Engineer: The target is the CobW C-terminal domain of human zinc-regulated GTPase metalloprotein activator 1B. The site spans several strands, nearby loops and a little helix.

The target sequence: IVTITFEVPGNAKEEHLNMFIQNLLWEKNVRNKDNHCMEVIRLKGLVSIKDKSQQVIVQGVHELYDLEETPVSWKDDTERTNRLVLLGRNLDKDILKQLFIATV

The starting minibinder, 79 residues long: SNELRRIIEELHDTFVDILLRSARRYGVEGVELFAKFSREQQVELLMRAYARAARGTSIEQFLRILRDEILEANRRLNQ

Here is the predicted structure of the unmutated complex.
Amino acid sequence: IVTITFEVPGNAKEEHLNMFIQNLLWEKNVRNKDNHCMEVIRLKGLVSIKDKSQQVIVQGVHELYDLEETPVSWKDDTERTNRLVLLGRNLDKDILKQLFIATV
Amino acid sequence: SNELRRIIEELHDTFVDILLRSARRYGVEGVELFAKFSREQQVELLMRAYARAARGTSIEQFLRILRDEILEANRRLNQ
């Protein structure tokens, strides 16, 4: 069991973000370099969703996840950055980061 | 043993938080009754809901399944 953390600048497209999370948690079709399924036990994130001014919290436990807008807004004059923390088995940080980048 | 049950027991507060927040957001009435059940009863309700949930079930669909389990359990308490 390992914990990985990464940051990605930009704004995630909501549909693509949901697909990323669903593939990771429900379909379990995201594999590491050894072709083993990445098993996520817990997911936490603070994300910027395209066309939303509010910071969005991602929380996931096993197959359940939720996206919740918070009352905190992103600052208009700075680049937004997304931060994710994942706890699980067979996790590959570089692969997960690249897959998240594809949602931006 | 059931790996899912162990995860639910270890991360219980996180499960409860996600469920109650999501139920409010999606307007799934009845899920608030979950809080009246004991920790062990809450684990059993979640296990029953997971057993009924198909792969790819949305959080809203899962909440409706859980609501049905909660209402049945609540009905049994009132007999």

How are mutations in the binder judged?

Analyst: Each round is compared with the best design so far, initially the start. All structures and outcomes are computed predictions, not measurements.

Engineer: Will histidines in place of Ile18 and Ser22, in helix 1, let the binder engage the target more strongly?

Analyst: No, less strongly, by prediction. Neither this variant nor the start has a reliable placement on the target, so contacts cannot explain it.

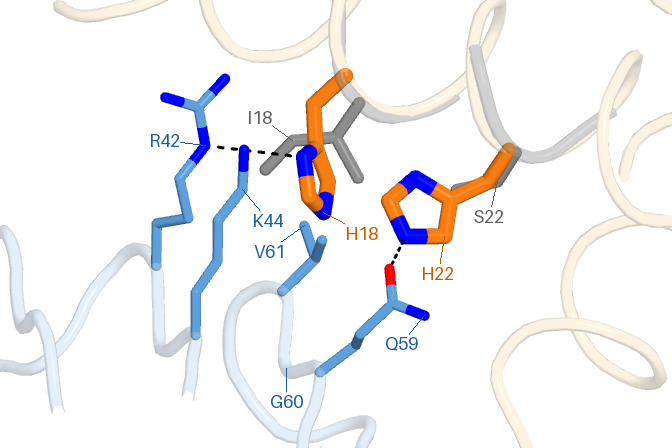
Histidines (orange) in place of Ile18 and Ser22 (gray) near target Arg42, Gln59 and Val61 (blue), with the old binder overlaid on the new pose. Dashes in these pictures mark polar contacts in a single prediction; a bond that most other predictions lack is treated as absent in the text.

Engineer: With aspartate in place of Glu3 and methionine in place of Phe15, is binding retained, exceeded or reduced?

Analyst: Predicted binding is retained, and the start stays. Helix 1 gets a shorter acid and loses a ring, but the pose remains uncertain.

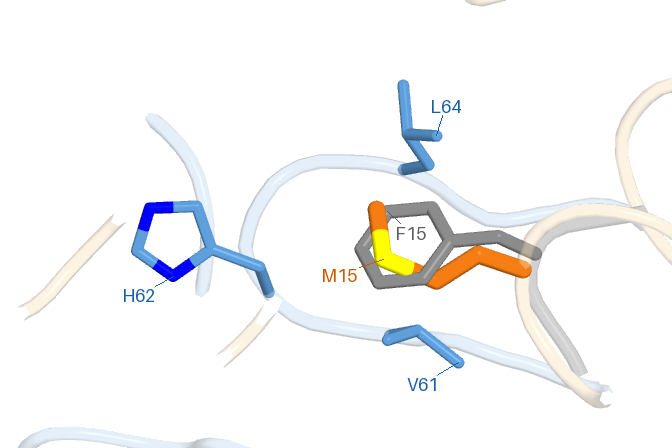
Methionine in place of Phe15, with target Val61, His62 and Leu64.

Engineer: Can glutamine in place of Glu3, with isoleucine in place of Phe15, out-bind the start?

Analyst: No, it is predicted to fall short. A charge and a ring disappear together, and neither loss can be singled out.

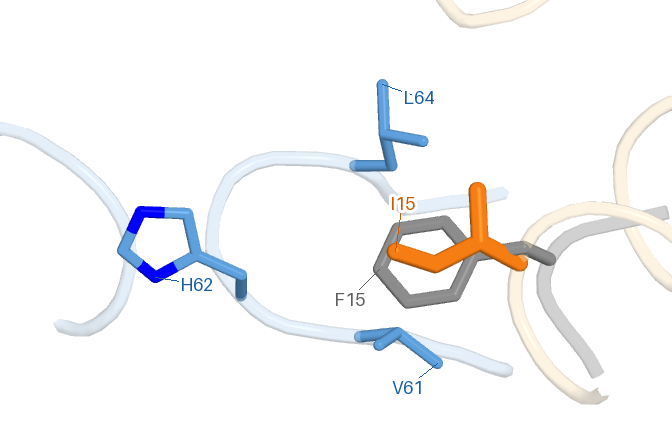
Isoleucine in place of Phe15, with target Val61, His62 and Leu64.

Engineer: Will lysine in place of Leu4 and isoleucine in place of Leu71 strengthen engagement?

Analyst: No, it is modelled as about equally strong, so neither is kept. Helix 1 gains a charge and helix 4 changes conservatively, still without a dependable pose.

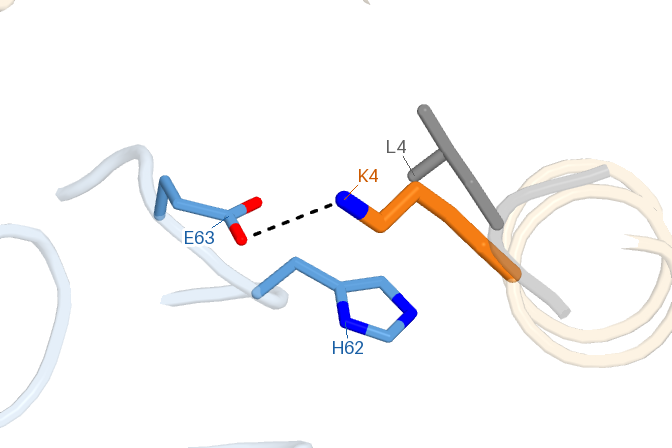
Lysine in place of Leu4, with target His62 and Glu63.

Engineer: Take glutamate in place of Tyr50 and tryptophan in place of Ile59. Does that match, exceed or fall short of the start?

Analyst: It falls short in predicted binding. Helix 3 acquires an acid and helix 4 a bulky ring, with no trustworthy contacts to show which matters.

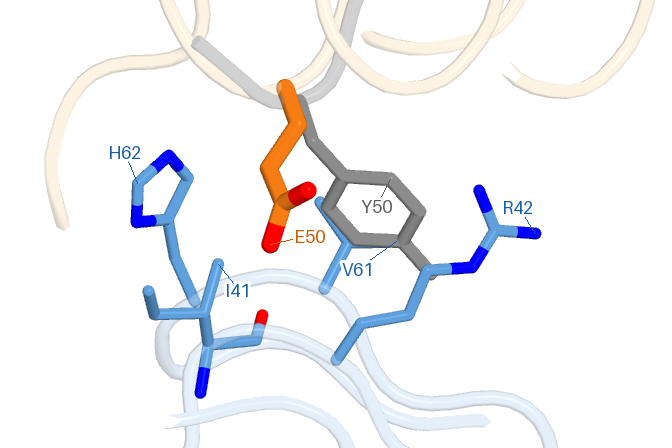
Glutamate in place of Tyr50 near target Ile41, Arg42, Val61 and His62, with the old binder overlaid on the new pose.

Engineer: Can threonine in place of Ile7 out-bind the start?

Analyst: No, it is expected to fall slightly short. This helix 1 side chain becomes smaller and more polar, but the unsettled pose leaves the cause open.

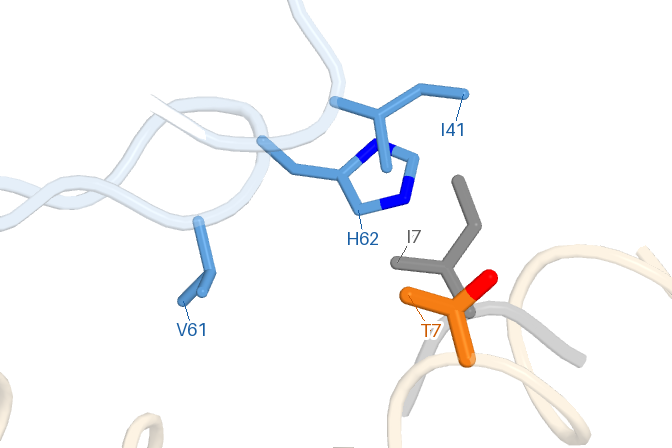
Threonine in place of Ile7, with target Ile41, Val61 and His62.

Engineer: Will methionine in place of Ile59 make the binder engage more strongly?

Analyst: Yes, far more strongly in the prediction, and it carries forward. There is now a credible pose, with Met59 in helix 4 lying against target Tyr65 and Asp66. A flexible, unbranched chain plausibly fits this strand better than isoleucine does.

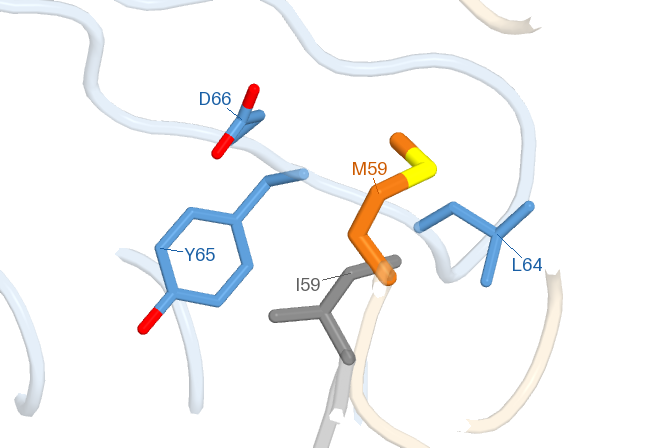
Methionine in place of Ile59, with target Leu64, Tyr65 and Asp66.

Engineer: Does glutamate in place of Ile18 retain, exceed or fall short of that design's binding?

Analyst: It is predicted to fall far short, so Ile18 stays. The isoleucine rests on target Gln59 and Val61, whereas with glutamate the pose becomes uncertain again. Burying a charge beside a valine is probably costly.

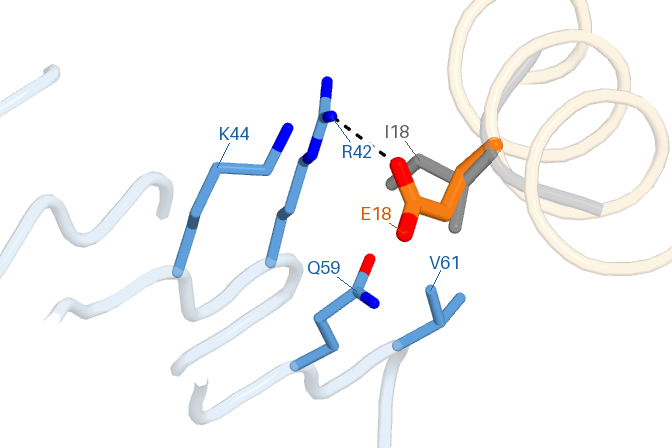
Glutamate in place of Ile18 near target Arg42, Lys44, Gln59 and Val61, with the old binder overlaid on the new pose.

Engineer: Can leucine in place of Ile18, with phenylalanine in place of Tyr50, out-bind the best design so far?

Analyst: Yes, by prediction it can, and both are kept. Leu18 still touches target Gln59 but leaves Val61. In helix 3, Phe50 stays against target His62 and Leu64, giving up tyrosine's hydrogen bond to the His62 backbone. Binder Leu11 now reaches target Val61, and binder Arg55 meets target Lys28 and Glu63. Better overall seating may outweigh the lost bond, though neither mutation is isolated.

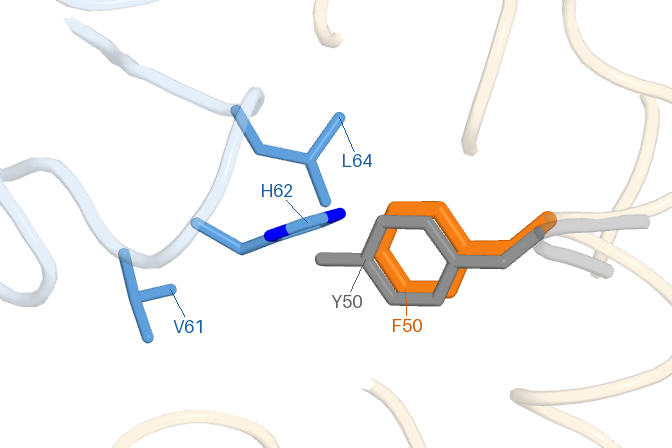
Phenylalanine in place of Tyr50, with target Val61, His62 and Leu64.

Engineer: Will phenylalanine in place of Leu11 and aspartate in place of Thr14, both in helix 1, strengthen engagement?

Analyst: Yes, computed binding is stronger, and both carry forward. Where Leu11 touches only target Val61, Phe11 spreads across Ile41, Arg42, Val61 and Leu87. Asp14 keeps threonine's contact with target Arg42 and adds salt bridges to Arg42 and Lys44. Binder Phe15 and Leu18 also settle onto target Leu64, with Leu18 leaving Gln59. Broader packing and matched charges could both contribute.

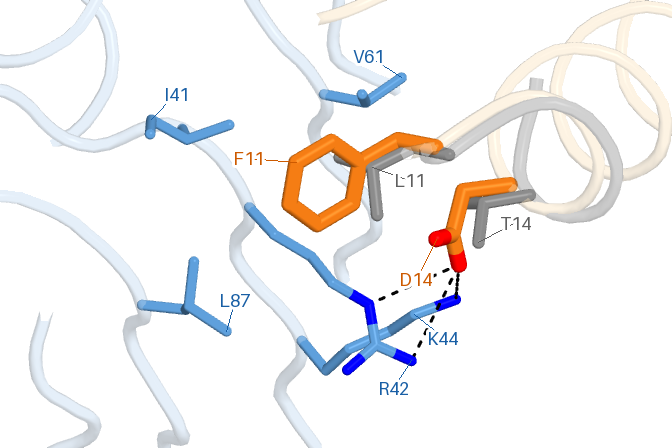
Phenylalanine in place of Leu11 and aspartate in place of Thr14, with target Ile41, Arg42, Lys44, Val61 and Leu87.

Engineer: With tryptophan in place of Asp14 and tyrosine in place of Gly56, does binding hold, rise or fall?

Analyst: Predicted binding falls sharply, and both are dropped. Trp14 lies on target Arg42, Gln59 and Val61 and hydrogen-bonds to Gln59, but the salt bridges vanish. In a binder loop, Gly56 only grazes target Trp26, while Tyr56 leans on Trp26 and Glu27. Binder Phe11 loses target Ile41 and Val61. The added contacts apparently cannot repay those losses.

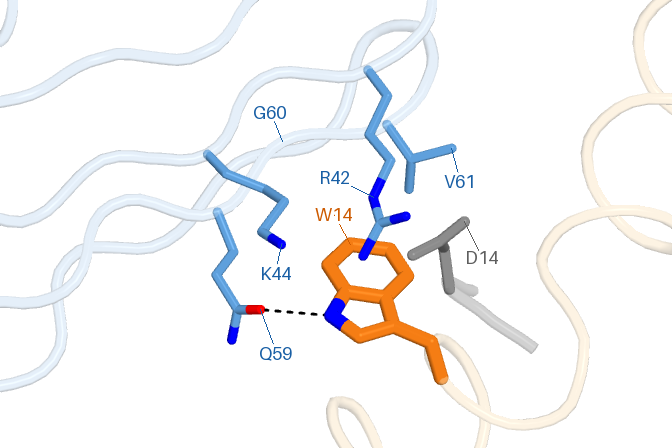
Tryptophan in place of Asp14, with target Arg42, Lys44, Gln59 and Val61.

Engineer: Can valine in place of Gly56 out-bind the best design so far?

Analyst: No, the prediction is a tie, so glycine stays. Val56 reaches target Glu63 and Leu64, but binder Tyr26 loses target Asp66, and binder Met59 loses target Tyr65. Gains and losses may cancel.

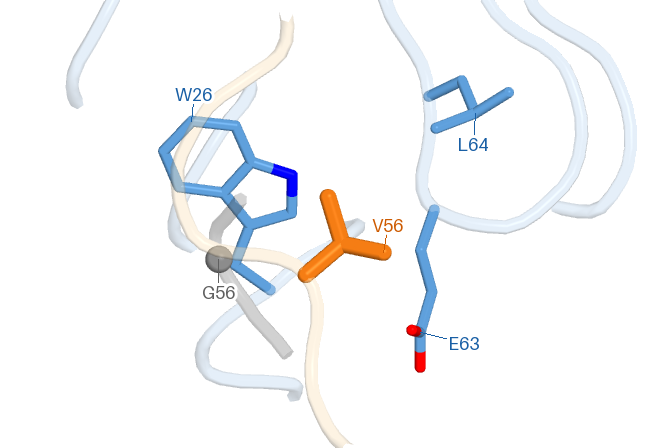
Valine in place of Gly56, with target Trp26, Glu63 and Leu64.

Engineer: Will methionine in place of Asp14 and arginine in place of Tyr26 give a stronger hold?

Analyst: No, a weaker one is predicted, and neither is kept. Met14 touches target Arg42 and Val61 but cannot form aspartate's salt bridges. Further along helix 1, Arg26 trades tyrosine's hydrogen bond and packing with target Asp66 for a salt bridge. Losing the acid is again a plausible cost, though the arginine may share the blame.

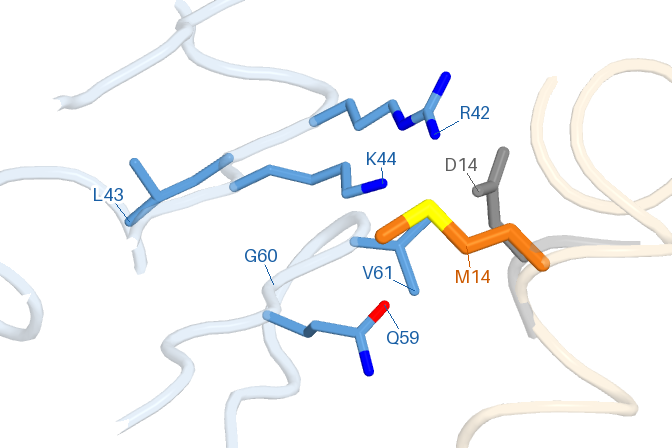
Methionine in place of Asp14, with target Arg42, Lys44 and Val61.

Engineer: Does tyrosine in place of Leu18, with arginine in place of Tyr26, match, exceed or fall short of the best design so far?

Analyst: It falls far short in modelled binding and is set aside. Tyr18 leaves leucine's partner, target Leu64, for Gln59, Asp66 and Glu68, hydrogen-bonding to the Asp66 backbone. Arg26 again pairs with target Asp66. Binder Phe11 loses target Ile41 and Val61, and binder Phe15 loses target His62. The larger ring may displace helix 1, but its effect is not isolated.

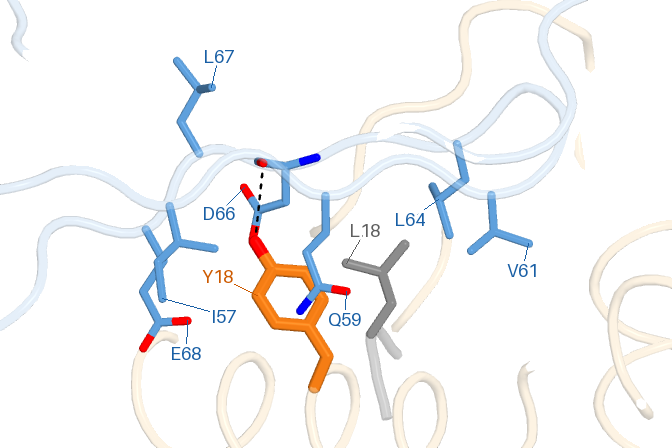
Tyrosine in place of Leu18, with target Gln59, Leu64, Asp66 and Glu68.

Engineer: Can tyrosine in place of Leu4, with asparagine in place of Arg25, out-bind the best design so far?

Analyst: No, it is predicted to fall far short. Tyr4 keeps leucine's contact with target His62 and adds a hydrogen bond to Glu63. Toward the other end of helix 1, Asn25 still touches target Glu68 but lacks arginine's salt bridge to Asp66 and hydrogen bond to the Leu67 backbone. A short, neutral side chain probably serves this acidic stretch poorly, although Tyr4 could also hurt.

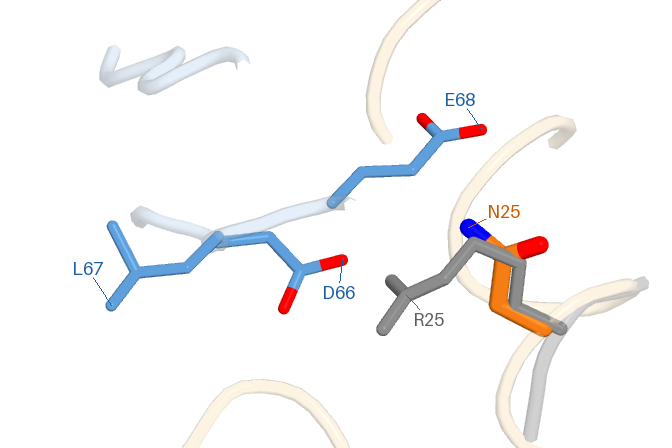
Asparagine in place of Arg25, with target Asp66, Leu67 and Glu68.

Engineer: Which design ranks highest overall?

Analyst: The one carrying Phe11, Asp14, Leu18, Phe50 and Met59. Its interface is modelled with confidence, and its predicted binding is far better than the start's.

Its sequence: SNELRRIIEEFHDDFVDLLLRSARRYGVEGVELFAKFSREQQVELLMRAFARAARGTSMEQFLRILRDEILEANRRLNQ

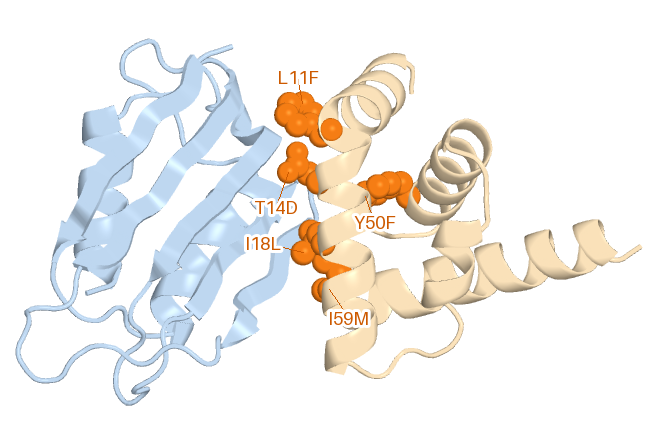
The whole final complex, with the target pale blue, the binder pale orange and side chains that differ from the start as orange spheres.

Engineer: What does this target want from a binder?

Analyst: The predictions favor a hydrophobic center flanked by complementary charges. Binder Phe11 covers the target patch around Ile41, Val61 and Leu87, while binder Phe15, Leu18, Phe50, Met59 and Phe62 gather around target Leu64. Flexible methionine at 59 has the clearest support, since the other retained mutations arrive in pairs.

On one flank, they favor an acid at binder position 14, facing target Arg42 and Lys44. On the other, target Asp66 and Glu68 pair with binder Arg25 and Arg21 respectively, and binder Ser22 and Tyr26 hydrogen-bond to that aspartate.

They argue most directly against glutamate at binder position 18, where a medium aliphatic chain seems to suit, and mildly against threonine at 7. On the less certain evidence of paired mutations, they also discourage rings at 18, hydrophobic replacements for Asp14, arginine at 26 and a short, neutral residue at 25. A new local contact offers little predicted benefit when existing packing or salt bridges go with it.